The target is a histidine kinase from Solirubrobacter, possibly just one domain of it: MSEIRTLVGEAAIPVALDTTGEPRHVPEIVGASAHRVIRTALDAASSASEASVVIEYVPGALVIQVDDDGGGRCSRDFAELRELAAALGGGLRATAGPDGFRVRAWLPTEGQPPSPGAPPAPR

The starting design is a helical minibinder of 80 residues: GESVEERLERLRKKMPASLWFYFRRGLKRNGNLKDPDFLAKQLREAAVKSGYFDQKDPEYRKKKRRKLEELVEAVKEAAR

In silico complex, binder last:
Amino acid sequence: MSEIRTLVGEAAIPVALDTTGEPRHVPEIVGASAHRVIRTALDAASSASEASVVIEYVPGALVIQVDDDGGGRCSRDFAELRELAAALGGGLRATAGPDGFRVRAWLPTEGQPPSPGAPPAPR
Amino acid sequence: GESVEERLERLRKKMPASLWFYFRRGLKRNGNLKDPDFLAKQLREAAVKSGYFDQKDPEYRKKKRRKLEELVEAVKEAAR
Repeated sequence: MSEIRTLVGEAAIPVALDTTGEPRHVPEIVGASAHRVIRTALDAASSASEASVVIEYVPGALVIQVDDDGGGRCSRDFAELRELAAALGGGLRATAGPDGFRVRAWLPTEGQPPSPGAPPAPR
Repeated sequence: GESVEERLERLRKKMPASLWFYFRRGLKRNGNLKDPDFLAKQLREAAVKSGYFDQKDPEYRKKKRRKLEELVEAVKEAAR
């Protein structure tokens, strides 16, 4: 948690950071992936005047969204993060729009959907 | 006295930063902050733009919708 606050505080532009949903423990790989998504998205926002970062705990996943008001393009810089999110069973979408640029990542906090030989645990 | 902008700023911490990000930008385009229906419309548009409801779990989405309605009423109150 403090590492993400530090990352946001060191950004070249003002960044608002919020955590929403019902906070819970997440696997270390999920937290590290969230940090990397935020770092990469903020580095790509160098031409913006401000950004927002939301860390949202949803059922089954941690959702990371970074919005900035600058111009931007979907680039190969997110391809490796998209693969990382996919390896966790999630995804990442980077979208340029008239209001700015949005990076949104879904990082599952539960096990992979096809657990070997195990029925779904009660949830 | 306290301006509508100041009352809205107190509501900033009650909503996700992404929702506020788009809400504030919508206010700049159409400037009648004293009209509660204008503020409600801008907040609902911001919810769409920010992906506020982009969740798969139906019960979680219902919780988000209820929270948004509370925020809509709060911003309308700020217009007075």

The site lies mostly on the target's strands and is rich in acids. Target E50, D67, D68, D69 and D99 form an acidic patch, while A16, D18 and T20 run along one strand. The target also offers Q65, the basic pair R102 and R104, and nonpolar V58 and P59 beside E56. Each design alters the binder of the running best, initially the starting design. Every structure here, and every gain, loss or tie, is a computational estimate, not a measurement.

Is the D54G design affinity-enhancing, affinity-reducing or neutral? It is predicted to be strongly affinity-reducing. D54 sits in a binder loop and makes a backbone hydrogen bond to target R104. With glycine there, the binder has no reliable placement on the target. Glycine can still form backbone bonds, so the cause may be a floppier loop or the loss of an acid near the target's arginines.

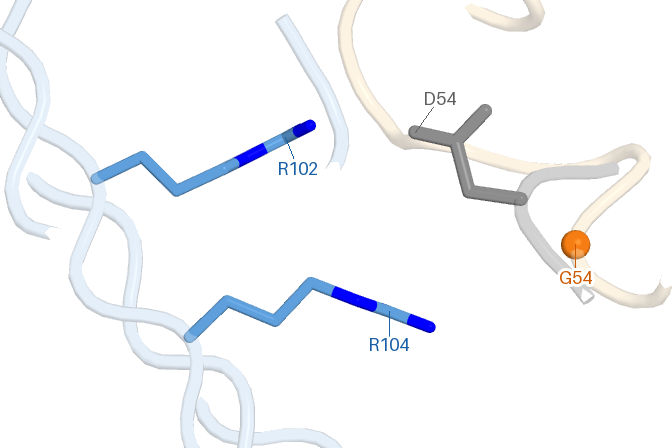
The D54G swap near target R102 and R104, with the old side chain in gray, the new residue in orange and the target's residues in blue. Here and below, any dashes link polar atoms that lie close in one sampled model; only those that persist from model to model count as bonds in the text.

Should Q55D+Y60R be avoided? Yes, predicted binding drops. The binder's loop residue Q55 and its helix 4 residue Y60 both hydrogen-bond to target E56, and the tyrosine also lies against target E56, V58 and P59. Afterwards, D55 puts a negative charge beside that glutamate, and R60 only grazes the valine and proline. Binder D54 gains a salt bridge to target R102, but repulsion and lost packing plausibly outweigh it.

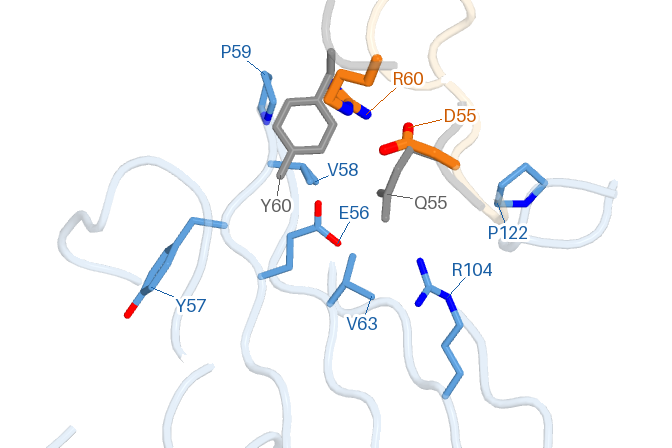
Q55D+Y60R, with target residues including E56, V58, P59 and R104.

What happens to binding in the Y22S+K64H design? It is expected to fall a long way. On binder helix 2, Y22 hydrogen-bonds to target D67 and rests against D67 and D99. On helix 4, K64 forms a salt bridge with target E56. Serine lacks the reach and histidine is mostly uncharged, so either swap could explain why no convincing complex emerges.

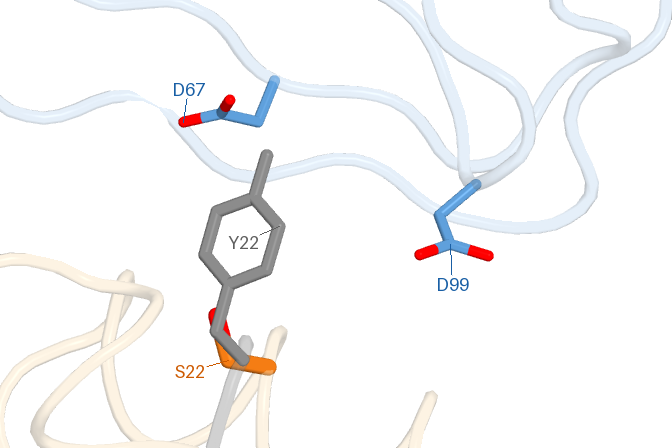
Y22S beside target D67 and D99.

What does R12M+K49V do to affinity? It lowers the computed affinity sharply, leaving the binding mode uncertain. R12, on binder helix 1, only brushes target A16. K49, on helix 3, has a salt bridge to target D99 and a backbone hydrogen bond to target R102. Valine cannot pair with an acid and suits helices poorly, which makes K49V the likelier culprit, though the two swaps are not separated.

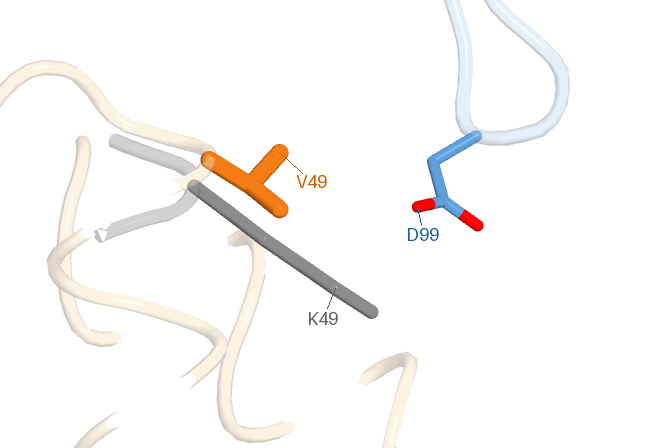
K49V beside target D99.

How would you characterise the outcome of K49G+D57E? Modelled binding is severely impaired, and the binder finds no dependable position. Glycine removes the lysine's charge pairing with target D99 and may loosen helix 3. D57E also lengthens a binder loop residue that rests on target P59, so the blame may be shared.

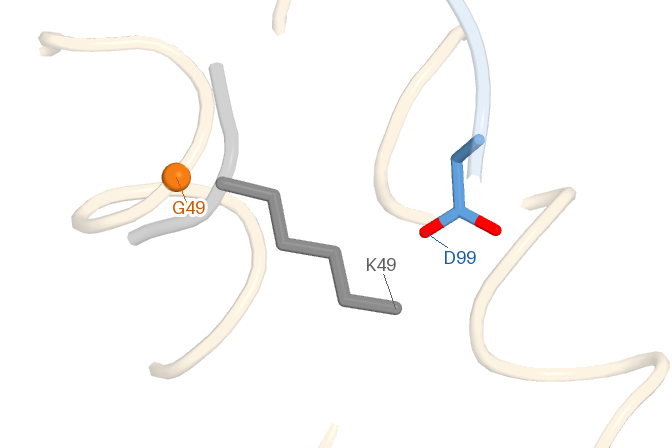
K49G beside target D99.

Suppose you are deciding whether to order S18T+Y60W: does it bind better or worse than the running best? Much worse, by prediction. S18, on binder helix 2, lightly touches target S52, V54, Q65 and D67, while binder Y60 bonds to target E56 and covers V58 and P59. Both swaps add bulk, and tryptophan lacks the tyrosine hydroxyl. Crowding or a lost bond is plausible, but there is no trustworthy structure to check.

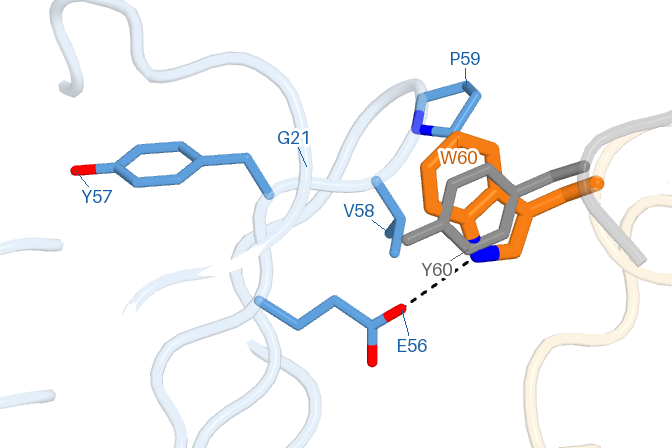
Y60W among target G21, E56, Y57, V58 and P59.

Does F21L enhance affinity, reduce it or leave it alone? It reduces predicted affinity. F21, on binder helix 2, spreads across target E50, S52, D67, D68 and D69. Leucine keeps only E50 and D67, and a new hydrogen bond from binder R25 to the backbone of target D99 does not make up the difference. The shorter, branched side chain seems to cover too little of the patch.

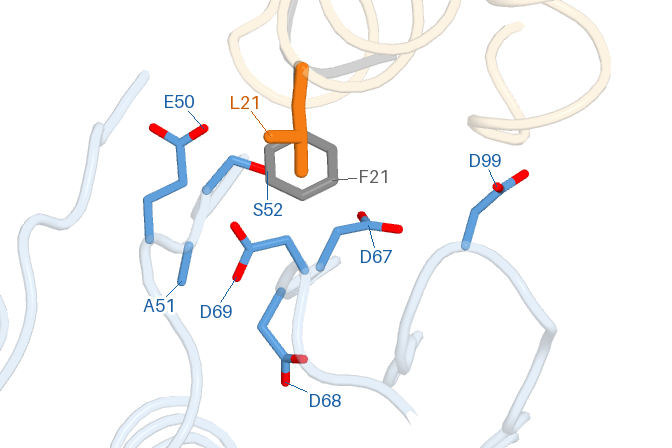
F21L facing target E50, S52, D67, D68 and D69.

Should P58K+R65E be avoided? No, it boosts predicted binding, and this design becomes the running best. Both positions lie on binder helix 4, and neither holds a steady contact with the target before or after, so the contacts do not explain the gain. Replacing a proline and rearranging charges might settle the helix, but that is conjecture, and neither swap can be credited alone.

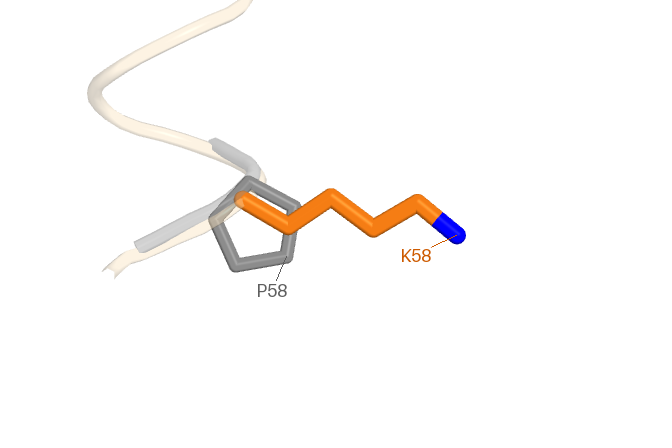
P58K, with no target residue near enough to be drawn.

What happens to binding with Q55I? It is expected to go up, and the swap is carried forward. This binder loop position gives up its hydrogen bond to target E56 and instead sets isoleucine against target V58. Burying two nonpolar side chains together may be worth more than an exposed polar bond, especially as that glutamate has other partners in binder Y60 and K64.

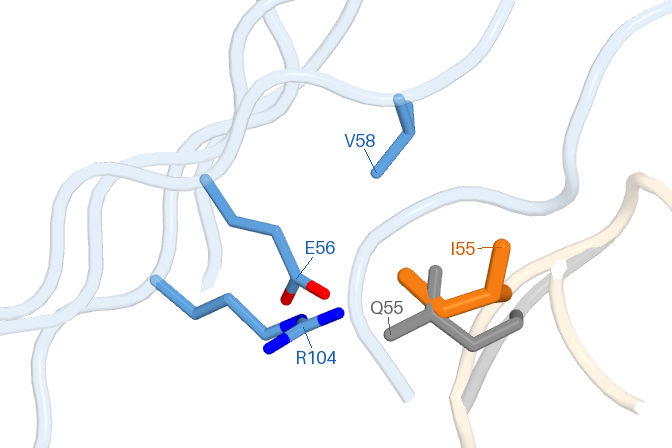
Q55I near target E56, V58 and R104.

What does F21M do to affinity for the target? It raises the computed affinity, giving a new running best. Methionine lets go of target S52 but keeps E50, D67, D68 and D69, including the two aspartates that leucine misses. Elsewhere, binder P16 gains packing against target V54, and binder K64 against target E56. Binder R25 trades salt bridges with target E50 and D69 for a hydrogen bond to the backbone of D99. A long, flexible side chain may span the patch while letting its neighbours settle.

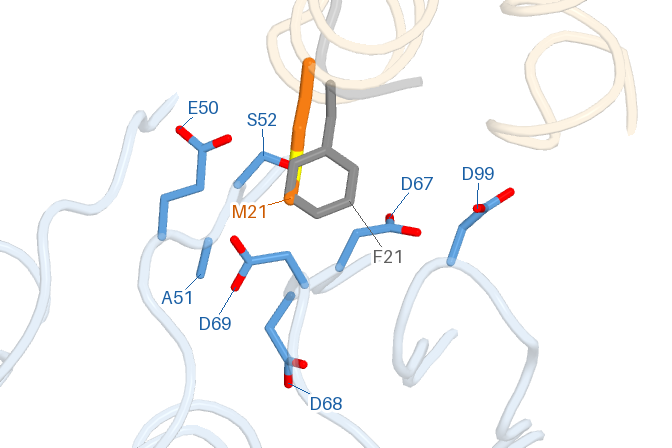
F21M facing target E50, S52, D67, D68 and D69.

How should we describe the outcome of M21R+K56P? Predicted binding is impaired. Arginine looks a natural partner for acids, yet binder R21 hydrogen-bonds to the backbone of target D68 and D99 and packs only against D68. Binder Y22 also loses its packing on target D67. In the binder loop, K56 skims target W106, whereas proline here has no lasting contact. Thinner packing over the acidic patch is a reasonable explanation.

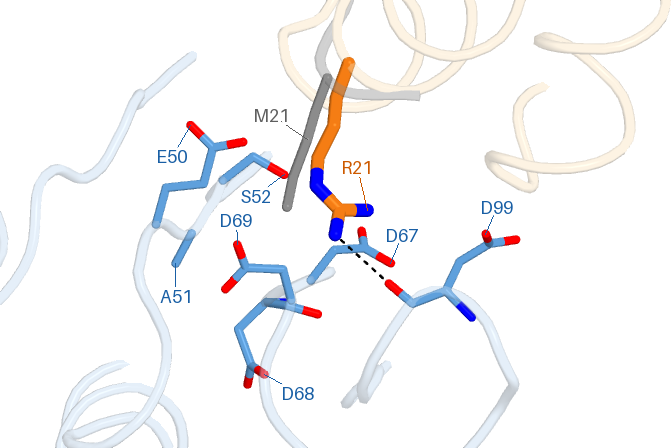
M21R with target residues including E50, D67, D68, D69 and D99.

If you ordered M21Y+D54W, should you expect better or worse binding than the running best? Far worse, with no credible bound arrangement in the prediction. Binder D54 by now engages target R104 through a backbone hydrogen bond, packing and a salt bridge. Tryptophan removes the charge and adds bulk, while tyrosine puts a rigid ring where binder M21 lies across the acidic patch. Either could contribute.

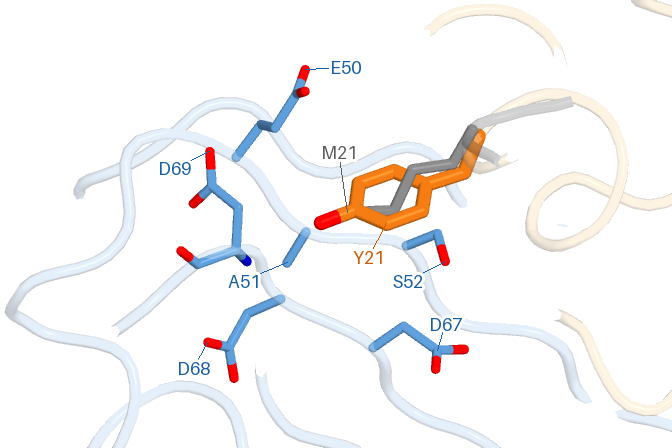
M21Y facing target E50, A51, S52, D67, D68 and D69.

Is K56P alone affinity-enhancing, affinity-reducing or neutral? It is computed to be about neutral, so the running best stands. Proline now rests against target W106, which the lysine hardly reaches, but the contact brings no evident benefit. This suggests that the arginine is mainly responsible for the drop with M21R+K56P.

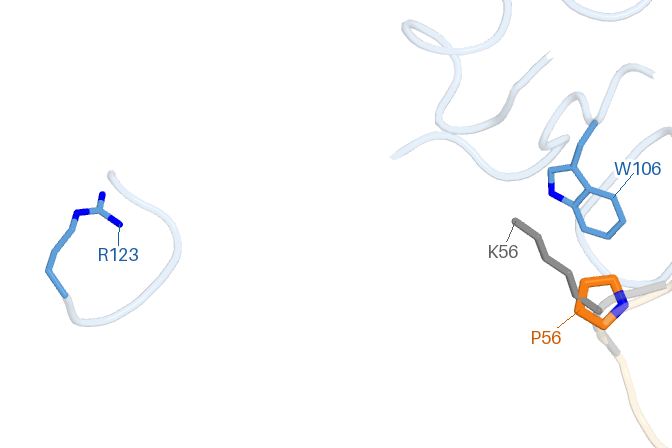
K56P near target W106 and R123.

Is M21N+S50Y one to avoid? Yes, modelled binding drops steeply. Asparagine at binder position 21 only skims target E50 and S52, giving up methionine's broad coverage. On helix 3, Y50 keeps serine's backbone hydrogen bond to target Q65, adds one to R102 and packs against V54 and Q65. However, binder A17 loses its packing on target A16 and D18, as does binder Y22 on target D67. The new contacts apparently cannot offset a poorly seated helix 2.

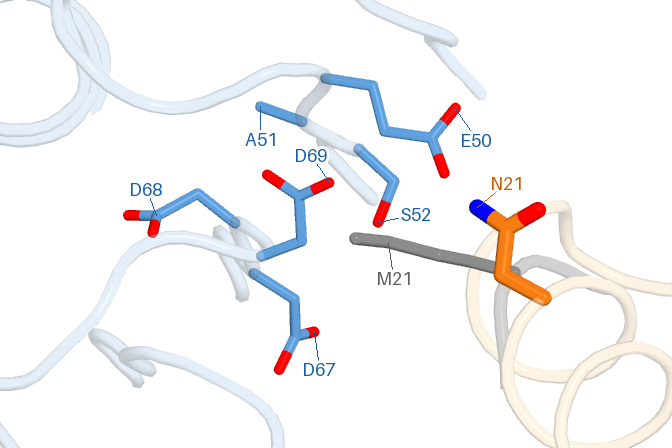
M21N facing target E50, A51, S52, D67, D68 and D69.

Where does binding go in the P16Q+Y60V design? Down, according to the prediction. P16, in the binder loop before helix 2, touches target T20 and V54, and glutamine keeps only T20. Valine at binder position 60 retains target V58 but loses P59 and both the packing and the hydrogen bond with E56. Each swap sheds contacts, so both may matter.

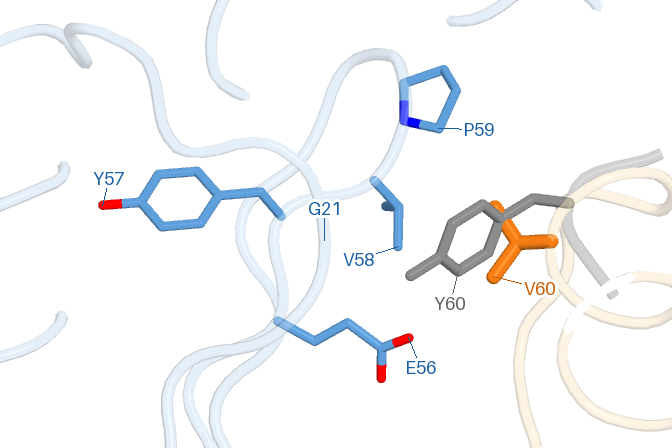
Y60V among target G21, E56, Y57, V58 and P59.

Can you say what A17M+D54T does to affinity? It lowers predicted affinity greatly, and no reliable complex is found. A17, on binder helix 2, nestles against target A16 and D18 and makes a backbone hydrogen bond to D18, an approach that may leave no room for methionine. Threonine at binder position 54, meanwhile, cannot keep the salt bridge to target R104.

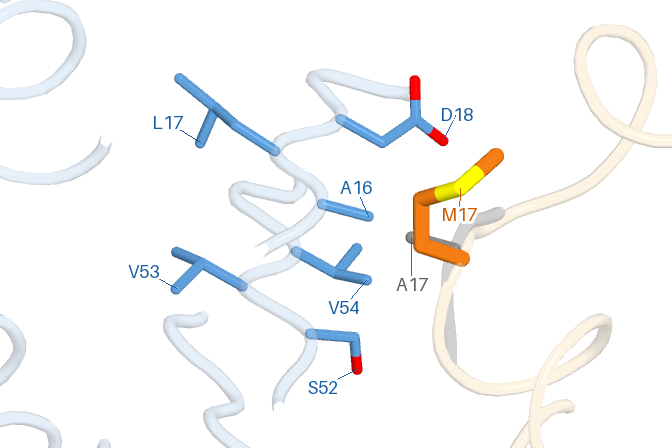
A17M with target residues including A16, D18, S52 and V54.

How would you characterise the outcome of G51I? Computed binding is badly impaired, and the binder's placement becomes uncertain. G51 lies in the binder loop after helix 3, in only glancing contact with target R102 and R104. Light contact does not mean spare room, however: isoleucine may collide with the target, or the loop may need a backbone shape that glycine adopts easily.

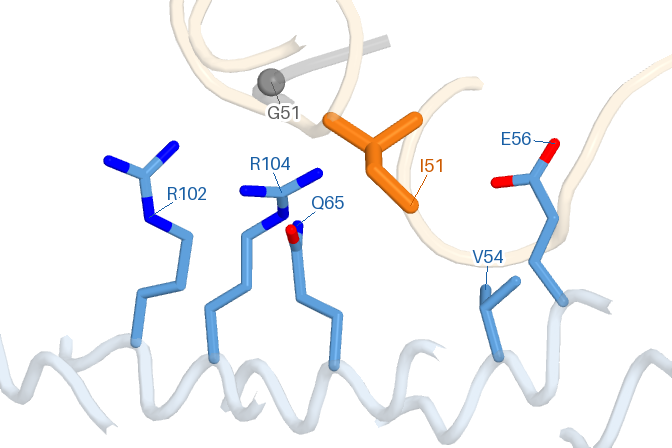
G51I among target V54, E56, Q65, R102 and R104.

Suppose A17G+S50A is on your order form: does it bind better or worse than the running best? It is predicted to bind far worse. Both binder positions keep their backbone hydrogen bonds, to target D18 and Q65 respectively. But glycine loses alanine's packing on target A16 and D18, binder M21 slips off target D68, and binder Y22 stops packing on target D67. Backbone bonds alone seem insufficient to seat the binder, though the missing methyl and the missing hydroxyl cannot be weighed separately.

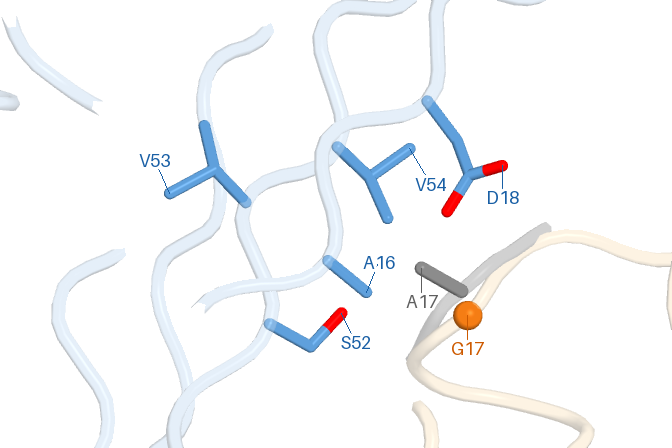
A17G near target A16, D18, S52, V53 and V54.

The best design overall carries F21M+Q55I+P58K+R65E. Its interface is modelled with confidence, and it is predicted to bind far better than the starting design.

Its sequence is: GESVEERLERLRKKMPASLWMYFRRGLKRNGNLKDPDFLAKQLREAAVKSGYFDIKDKEYRKKKERKLEELVEAVKEAAR

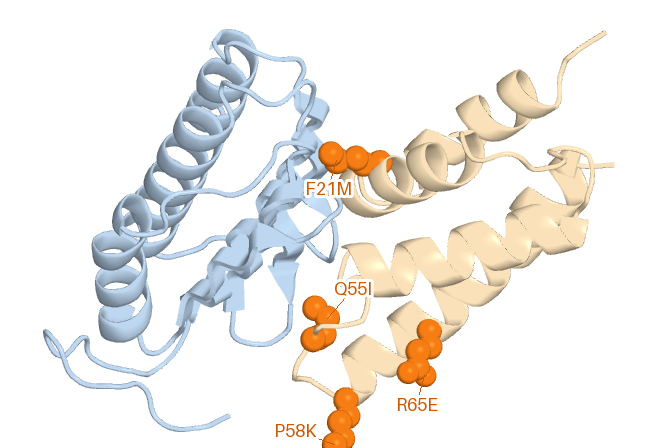
The whole final complex, with the target in pale blue, the binder in pale orange and the side chains that differ from the start as orange spheres.

So what does this target want from a binder? Over its acidic patch, the predictions favor broad packing from binder helix 2. Methionine does best at position 21, ahead of phenylalanine, while leucine and apparently arginine fall short. Beside it, binder Y22 bonds to target D67, R24 pairs with target E50, and R25 reaches target D69 and the backbone of D99. Along the target strand bearing A16, D18 and T20, the favored binder residues are the compact P16 and A17.

In the middle of the site, the predictions favor keeping binder K49 and S50, with their backbone bonds to target R102 and Q65, along with glycine at 51 and an aspartate at 54 facing target R104. Around target E56, V58 and P59, they favor a nonpolar isoleucine at binder position 55, a tyrosine at 60 that both packs and hydrogen-bonds, and a positive charge at 64. Binder K58 and E65 help as a pair without steady contact.

The predictions argue against bulk at binder position 51 and against losing the aspartate at 54. More tentatively, since the evidence comes from paired swaps, they also disfavor placing an acid beside target E56, resizing binder A17, or replacing binder Y22, K49 or Y60.